# An antibody Fv against the helical face of RaiA

The starting design is an antibody Fv whose loops are modelled against two helices of RaiA, a ribosome-associated translation inhibitor from the Bacteroidota/Chlorobiota group. All structures and binding effects described here come from a prediction model, with no laboratory measurement.

Target sequence: MKFVFTSRHFKAHDSLKEFAEKEVDKLNKFFDGIMKCEVILSYEKPTNSIKIAEIIIDTNTHTVLTAKATSGDFLASMEMAFDKAVVQLKKLKDKLKSSHSPRLSDMMNF

Starting design: VH: QVQLVQSGAEVRKPGASVKVSCKASGDTSAVFVDSWVRQAPGQGLEWMGSINTVLDTAAYAQKFQGRVTITADESTSTAYMELSSLRSEDTAIYYCARGRFFSSAASSWGKGTLVTVSS VL: DIQMTQSPSTLSASIGDRVTITCRASEGDAFDFAWYQQKPGKAPKLLIYKLFILYSGAPSRFSGSGSGTDFTLTISSLQPDDFATYYCQQDWDDPLTFGGGTKLEIK

Structure prediction before any mutation:
Amino acid sequence: MKFVFTSRHFKAHDSLKEFAEKEVDKLNKFFDGIMKCEVILSYEKPTNSIKIAEIIIDTNTHTVLTAKATSGDFLASMEMAFDKAVVQLKKLKDKLKSSHSPRLSDMMNF
Amino acid sequence: QVQLVQSGAEVRKPGASVKVSCKASGDTSAVFVDSWVRQAPGQGLEWMGSINTVLDTAAYAQKFQGRVTITADESTSTAYMELSSLRSEDTAIYYCARGRFFSSAASSWGKGTLVTVSS
Amino acid sequence: DIQMTQSPSTLSASIGDRVTITCRASEGDAFDFAWYQQKPGKAPKLLIYKLFILYSGAPSRFSGSGSGTDFTLTISSLQPDDFATYYCQQDWDDPLTFGGGTKLEIK
Repeated sequence: MKFVFTSRHFKAHDSLKEFAEKEVDKLNKFFDGIMKCEVILSYEKPTNSIKIAEIIIDTNTHTVLTAKATSGDFLASMEMAFDKAVVQLKKLKDKLKSSHSPRLSDMMNF
Repeated sequence: QVQLVQSGAEVRKPGASVKVSCKASGDTSAVFVDSWVRQAPGQGLEWMGSINTVLDTAAYAQKFQGRVTITADESTSTAYMELSSLRSEDTAIYYCARGRFFSSAASSWGKGTLVTVSS
Repeated sequence: DIQMTQSPSTLSASIGDRVTITCRASEGDAFDFAWYQQKPGKAPKLLIYKLFILYSGAPSRFSGSGSGTDFTLTISSLQPDDFATYYCQQDWDDPLTFGGGTKLEIK
């Protein structure tokens, strides 16, 4: 699984990258099939009053999941975005279970 | 903001069982961990176990393995802790607590349920 | 199991003092580490999580730090509302374990 951390137009403190990496490690621990996770930090105003975290997850099912959150603090924005990402990963996992059907190879192996 | 409302105080004899409920209301997420923590009179906090709503799994402290069952009912937003084979040292306040999936550190706590075990 | 050794067990201090409470984990690098405040007859309240992150609404005079197996809660200038019992918790490995607590009393 690949981890990419990007801070647009500023240098993020190492603690923000470390936090993001730990959260991505937990995602990978609990969700099989994550191929890449990208964490993008940005802001909308020069005063940094609007701080944005975006999480982009590439899966082995060719689904790309995107979660985004905004607040006055990058850490809070990342927490909210990661929580939204988990909701989407859970929904994808549940969808794959409910859509399961026998494949020819599965039938021949049983 | 999540509010956790626990069931009322219980009195039991040694050898019995008790089941404590914890109902969540307010801004509830689908991704959380509910933990049960007890505190005997004058003593510290002791983690008993947790239920993870994302993984639909429960984990228990080894001390309570085989005596504690933690469950959740999603339709009523209620978690339960059942402790069996009660002993006098099980007399304590039992808290339910809720944290994020990514951290079992609990940001929301119930008010506690006093369970008294006496002969 | 990870044992948490919290010290001191009781601490007497005056309003305005800088207060330090420590926890030592028996093993590992307990990155997911929390501090709670508890007043008599009340449930614990989260102050600090993930070692150093101040929980929303907690006073800015609280800070967390540490590395390896040694962790510290600091109150920069003690206020009347801060007299309580404080607990550390590791969230690295099951079973999740608490320190024994530190009762902070007015001098």

Numbering is sequential along each chain. In heavy-chain CDR-H3, Arg100 pairs with target Glu23, Glu79 and Asp83. Phe101 rests on target Phe30 and Val86, and Phe102 lies among target Glu23, Lys26, Leu27, Phe82 and Val86. CDR-H1 reaches target Val87, while CDR-H2 meets target Phe30 and Lys90. The light chain covers target Phe19 and Leu75.

## Candidate 1

This variant carries heavy-chain serine 103 to arginine and light-chain aspartate 32 to glutamate, and shows poorer predicted binding. Ser103 grazes target Lys26, whereas arginine finds no steady partner. Glu32, unlike the aspartate, forms a salt bridge with Lys26, but it also approaches the like-charged target Glu23. Repulsion may contribute, as may the loss of the heavy-chain Arg100 bridge to target Glu79.

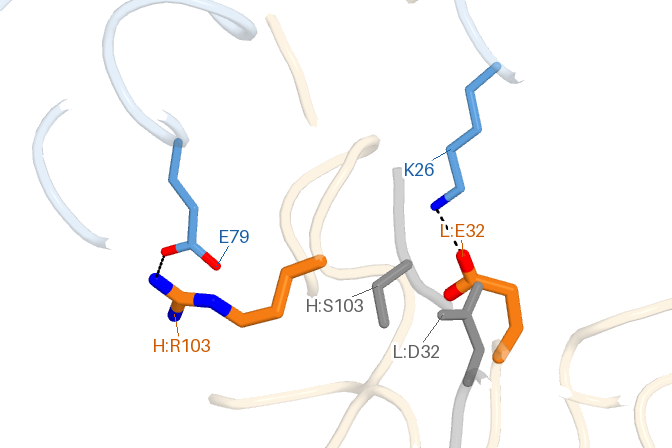
Heavy-chain Arg103 and light-chain Glu32 with target Lys26 and Glu79, showing old side chains in gray, new ones in orange and the target in blue. Dashes in these pictures mark polar contacts in a single prediction; the text goes by what most predictions agree on, which may be fewer bonds.

## Candidate 2

For heavy-chain valine 54 to alanine and leucine 55 to tyrosine, the model expects binding to rise sharply. Position 54 trades target Phe31 and Val86 for Phe30 and a backbone hydrogen bond to Lys90. Tyr55 keeps the leucine's contact with Phe30. A small residue beside an aromatic ring plausibly lets CDR-H2 settle closer. This becomes the current lead.

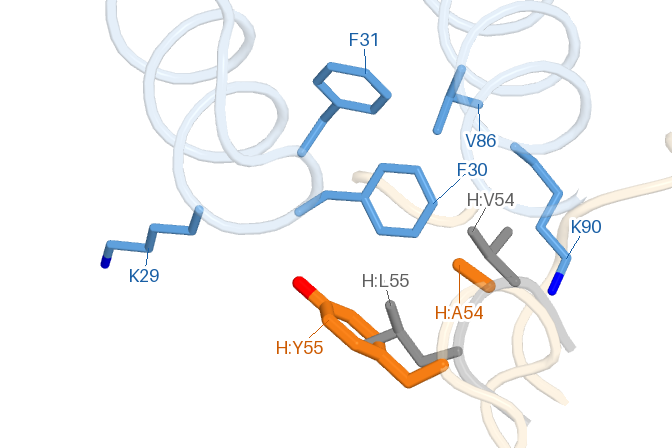
Heavy-chain Ala54 and Tyr55 with target Phe30, Phe31, Val86 and Lys90.

## Candidate 3

Heavy-chain serine 29 to leucine and alanine 30 to valine together improve on the current lead in predicted binding. Ser29 only brushes target Val87, but leucine packs against target Asp83. Val30 keeps the alanine's contact with Val87, and the added bulk probably fills out this edge. Target Lys90 exchanges heavy-chain Val31 and Ala54 for a backbone hydrogen bond from Thr53 and a salt bridge with Glu74. Both mutations carry forward.

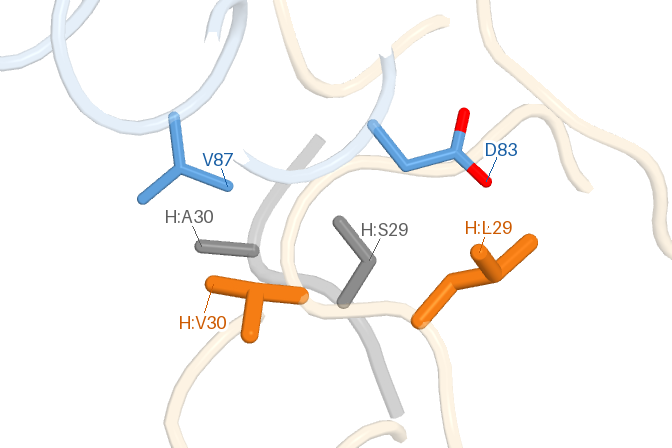
Heavy-chain Leu29 and Val30 with target Asp83 and Val87.

## Candidate 4

Heavy-chain tyrosine 55 to tryptophan with phenylalanine 102 to glutamate brings a large loss of predicted affinity. The model cannot place the variant reliably. Glutamate would put a charge against target Leu27, Phe82 and Val86, a likely penalty, though the larger ring by target Phe30 may also matter.

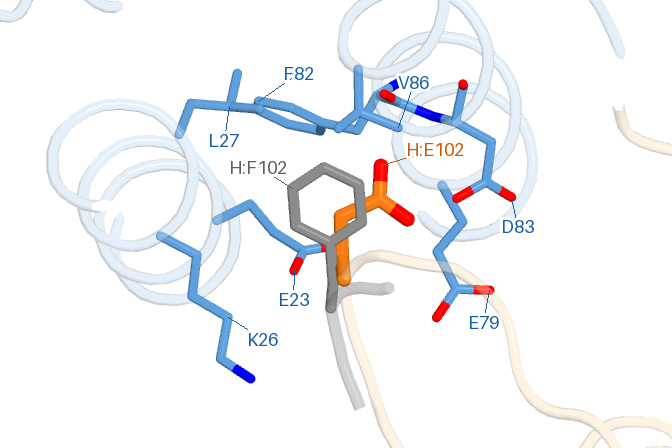
Heavy-chain Glu102, overlaid on the earlier pose, with target Glu23, Leu27, Phe82 and Val86.

## Candidate 5

Heavy-chain phenylalanine 101 to tyrosine and phenylalanine 102 to glutamine render the binder far less sticky in the prediction. No dependable pose emerges. Both original rings pack on target Lys26 and Val86, and even uncharged polar groups may be costly on this largely nonpolar patch.

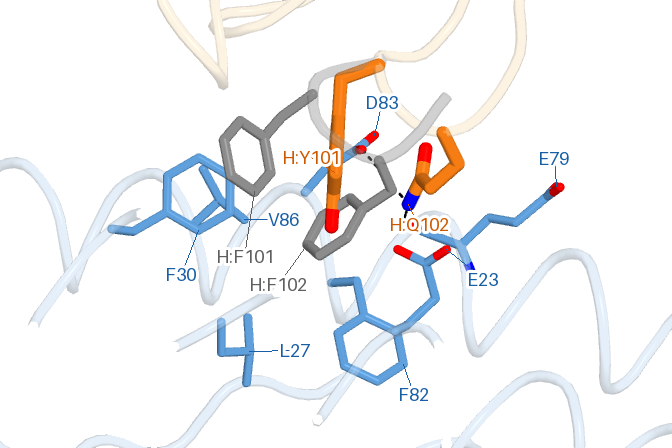
Heavy-chain Tyr101 and Gln102 with target Leu27, Phe30, Phe82 and Val86.

## Candidate 6

The variant with heavy-chain aspartate 34 to isoleucine and arginine 100 to threonine shows much poorer predicted binding. Its placement is uncertain. Asp34 has no steady target contact to lose, but short, neutral threonine cannot reproduce the arginine's bridges to target Glu23, Glu79 and Asp83.

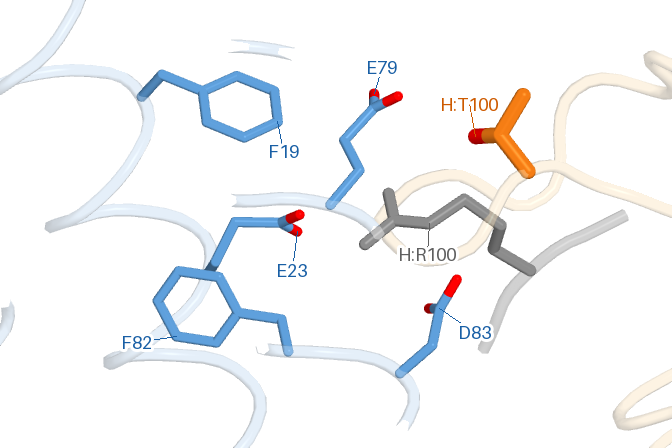
Heavy-chain Thr100, overlaid on the earlier pose, with target Glu23, Glu79 and Asp83.

## Candidate 7

For heavy-chain arginine 100 to threonine with light-chain leucine 51 to alanine, the model expects binding to fall steeply. The Fv shifts, and Thr100 holds no steady target contact. Neither residue at light-chain position 51 engages the target, so the missing salt bridges are the likelier cause.

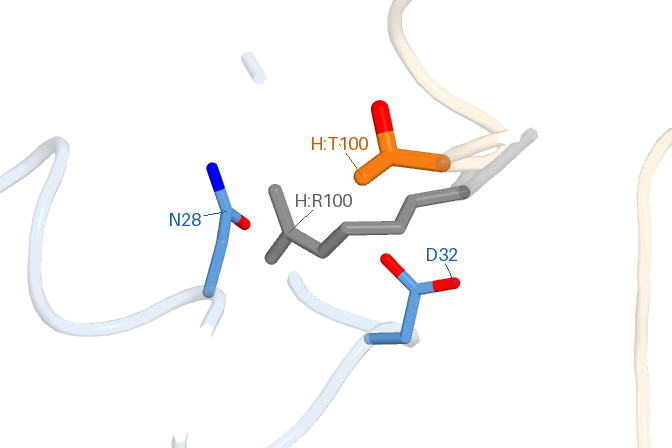
Heavy-chain Thr100 with target Asn28 and Asp32, the old binder overlaid on the new pose.

## Candidate 8

Heavy-chain phenylalanine 102 to alanine with serine 103 to arginine is a long step backward from the current lead in predicted binding. The model settles on no clear pose. Alanine removes the ring from target Leu27 and Phe82, while arginine would bring a like charge toward target Lys26.

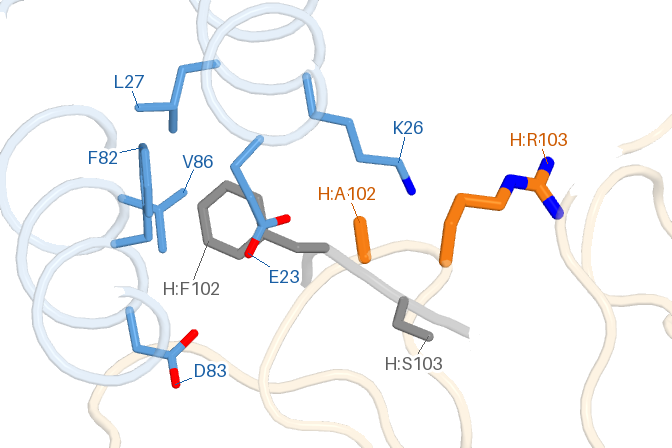
Heavy-chain Ala102 and Arg103, overlaid on the earlier pose, with target Lys26, Leu27 and Phe82.

## Candidate 9

Heavy-chain phenylalanine 102 to alanine with serine 104 to proline gives a large drop in predicted affinity. Ala102 leaves the nonpolar patch for target Glu79 and Asp83, and Pro104 skims target Lys26, where serine had no steady contact. Heavy-chain Phe101 moves from target Phe30 to Leu27, and Arg100 loses target Glu23. The loop apparently rearranges without replacing the ring's packing.

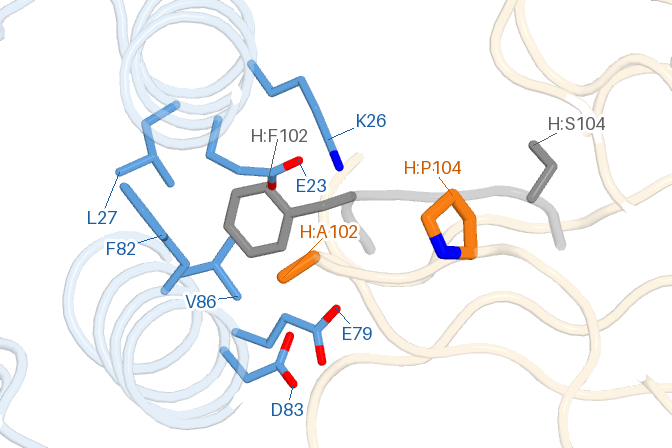
Heavy-chain Ala102 and Pro104 with target Lys26, Leu27, Glu79 and Asp83.

## Candidate 10

Heavy-chain phenylalanine 102 to alanine and light-chain isoleucine 53 to alanine leave the modelled binder much less sticky. Ala102 again moves to target Glu79 and Asp83, and heavy-chain Arg100 again loses target Glu23. Light-chain Ala53 gives up target Phe19 and scarcely reaches Leu75. The recurring rearrangement suggests that Phe102 holds CDR-H3 in register.

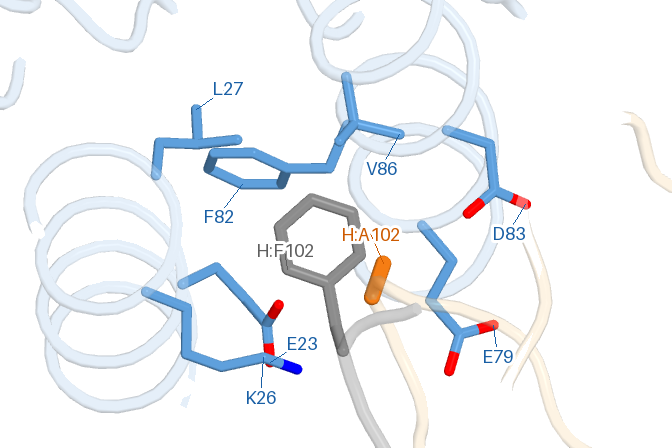
Heavy-chain Ala102 with target Leu27, Glu79, Phe82 and Asp83.

## Candidate 11

The variant with heavy-chain leucine 29 to isoleucine and threonine 53 to asparagine shows weaker predicted binding. Isoleucine, which branches nearer the backbone, loses the packing on target Asp83. Asn53 lacks the backbone hydrogen bond to target Lys90, and the heavy-chain Glu74 bridge to that lysine also disappears. Side-chain shape seems to matter even in conservative substitutions.

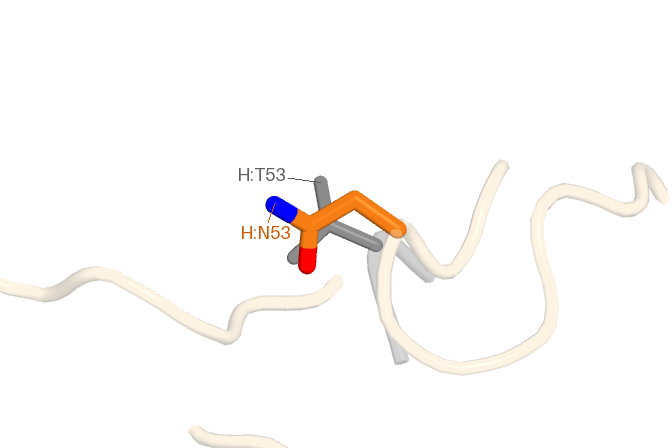
Heavy-chain Asn53, with no target residue near enough to be drawn.

## Candidate 12

For heavy-chain phenylalanine 101 to arginine and light-chain tyrosine 49 to glutamate, binding is expected to fall sharply. The pose becomes unreliable. Arginine replaces a ring on target Phe30 and Val86 with a charge. Tyr49 packs on and hydrogen-bonds to target Glu79, which glutamate would probably repel.

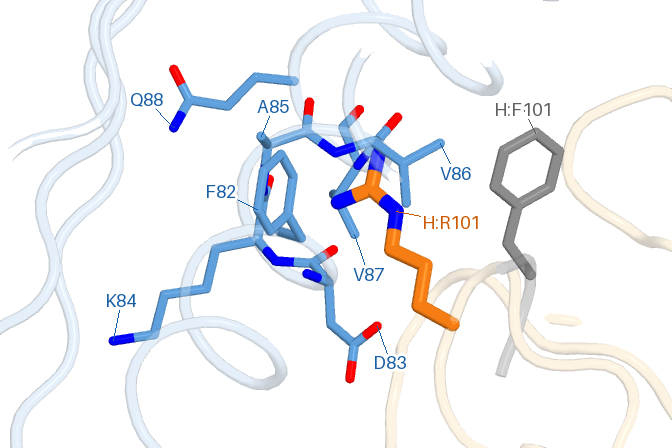
Heavy-chain Arg101, overlaid on the earlier pose, with target Phe82, Asp83, Val86 and Val87.

## Candidate 13

Heavy-chain valine 30 to threonine with light-chain isoleucine 53 to lysine falls far behind the current lead in predicted binding. No convincing complex forms in the model. Threonine would bring a hydroxyl to target Val87, and lysine a charge to target Phe19 and Leu75. Either could spoil a hydrophobic contact.

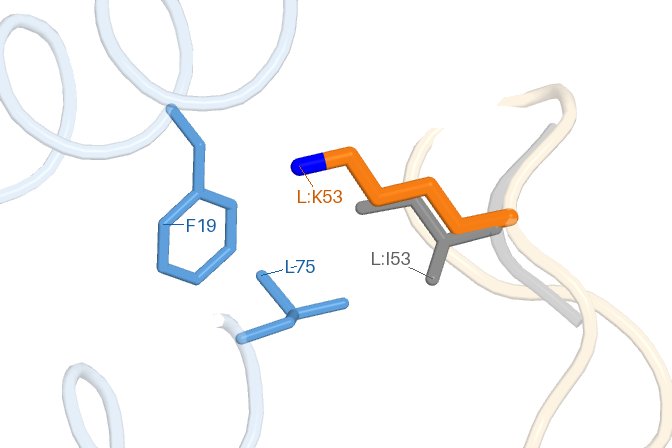
Light-chain Lys53, overlaid on the earlier pose, with target Phe19 and Leu75.

## Candidate 14

Heavy-chain arginine 100 to phenylalanine with light-chain aspartate 32 to arginine produces a large predicted affinity loss. The model finds no trustworthy placement. Phenylalanine keeps bulk but cannot pair with the target's acidic cluster. A positive charge at light-chain position 32, previously without a steady contact, does not appear to compensate.

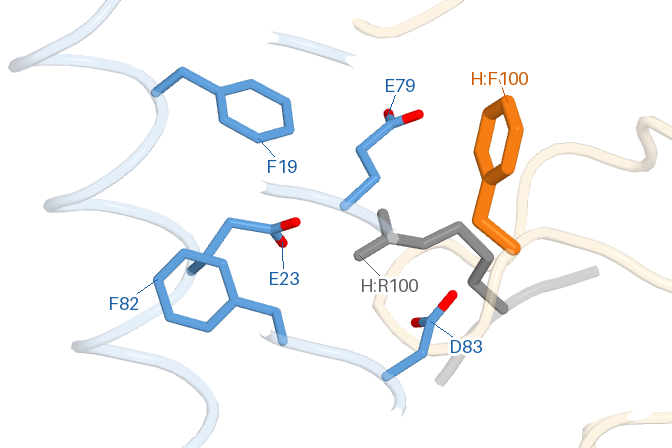
Heavy-chain Phe100, overlaid on the earlier pose, with target Glu23, Glu79 and Asp83.

## Candidate 15

Heavy-chain arginine 100 to asparagine and phenylalanine 101 to tyrosine make the binder far less sticky in the model. The pose is again uncertain. Asparagine can donate hydrogen bonds but lacks the reach and charge to bridge target Glu23, Glu79 and Asp83. The effect of the Tyr101 hydroxyl cannot be separated from that change.

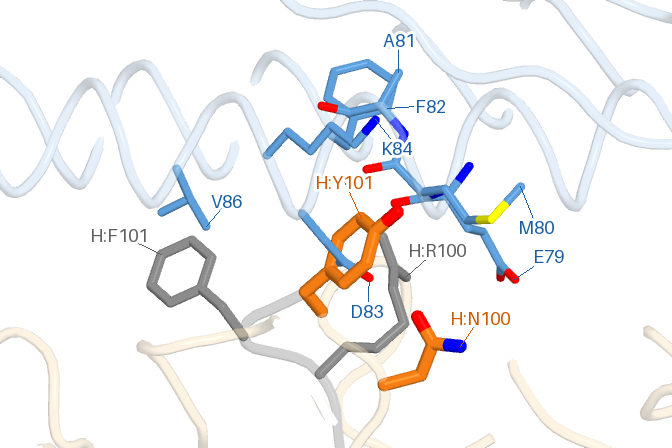
Heavy-chain Asn100 and Tyr101, overlaid on the earlier pose, with target Glu79, Asp83 and Val86.

## What the target asks of a binder

The best design is candidate 3, which carries heavy-chain Leu29, Val30, Ala54 and Tyr55. Its interface is modelled with confidence, and its predicted binding far exceeds that of the starting design.

Final design: VH: QVQLVQSGAEVRKPGASVKVSCKASGDTLVVFVDSWVRQAPGQGLEWMGSINTAYDTAAYAQKFQGRVTITADESTSTAYMELSSLRSEDTAIYYCARGRFFSSAASSWGKGTLVTVSS VL: DIQMTQSPSTLSASIGDRVTITCRASEGDAFDFAWYQQKPGKAPKLLIYKLFILYSGAPSRFSGSGSGTDFTLTISSLQPDDFATYYCQQDWDDPLTFGGGTKLEIK

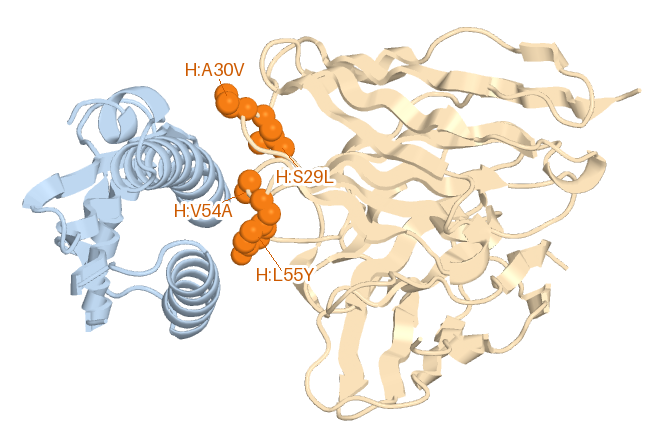
The final complex, with the target pale blue, the binder pale orange and the mutated side chains as orange spheres.

Every candidate changes two residues, so individual preferences are inferred. At the center, the predictions favor heavy-chain Arg100 against target Glu23, Glu79 and Asp83, followed by phenylalanines at 101 and 102 over target Lys26, Leu27, Phe30, Phe82 and Val86.

Around this core, they favor heavy-chain Leu29 and Val30 on target Asp83 and Val87, and a small residue at 54 beside tyrosine at 55 on target Phe30. Target Lys90 takes a backbone hydrogen bond from heavy-chain Thr53 and salt bridges from Asp56 and Glu74. Light-chain Tyr49 suits target Glu79, and nonpolar Ile53 suits target Phe19 and Leu75.

The predictions disfavor removing the charge at heavy-chain position 100, shrinking the ring at 102, introducing polar groups into hydrophobic contacts, and placing acidic side chains beside the target's glutamates.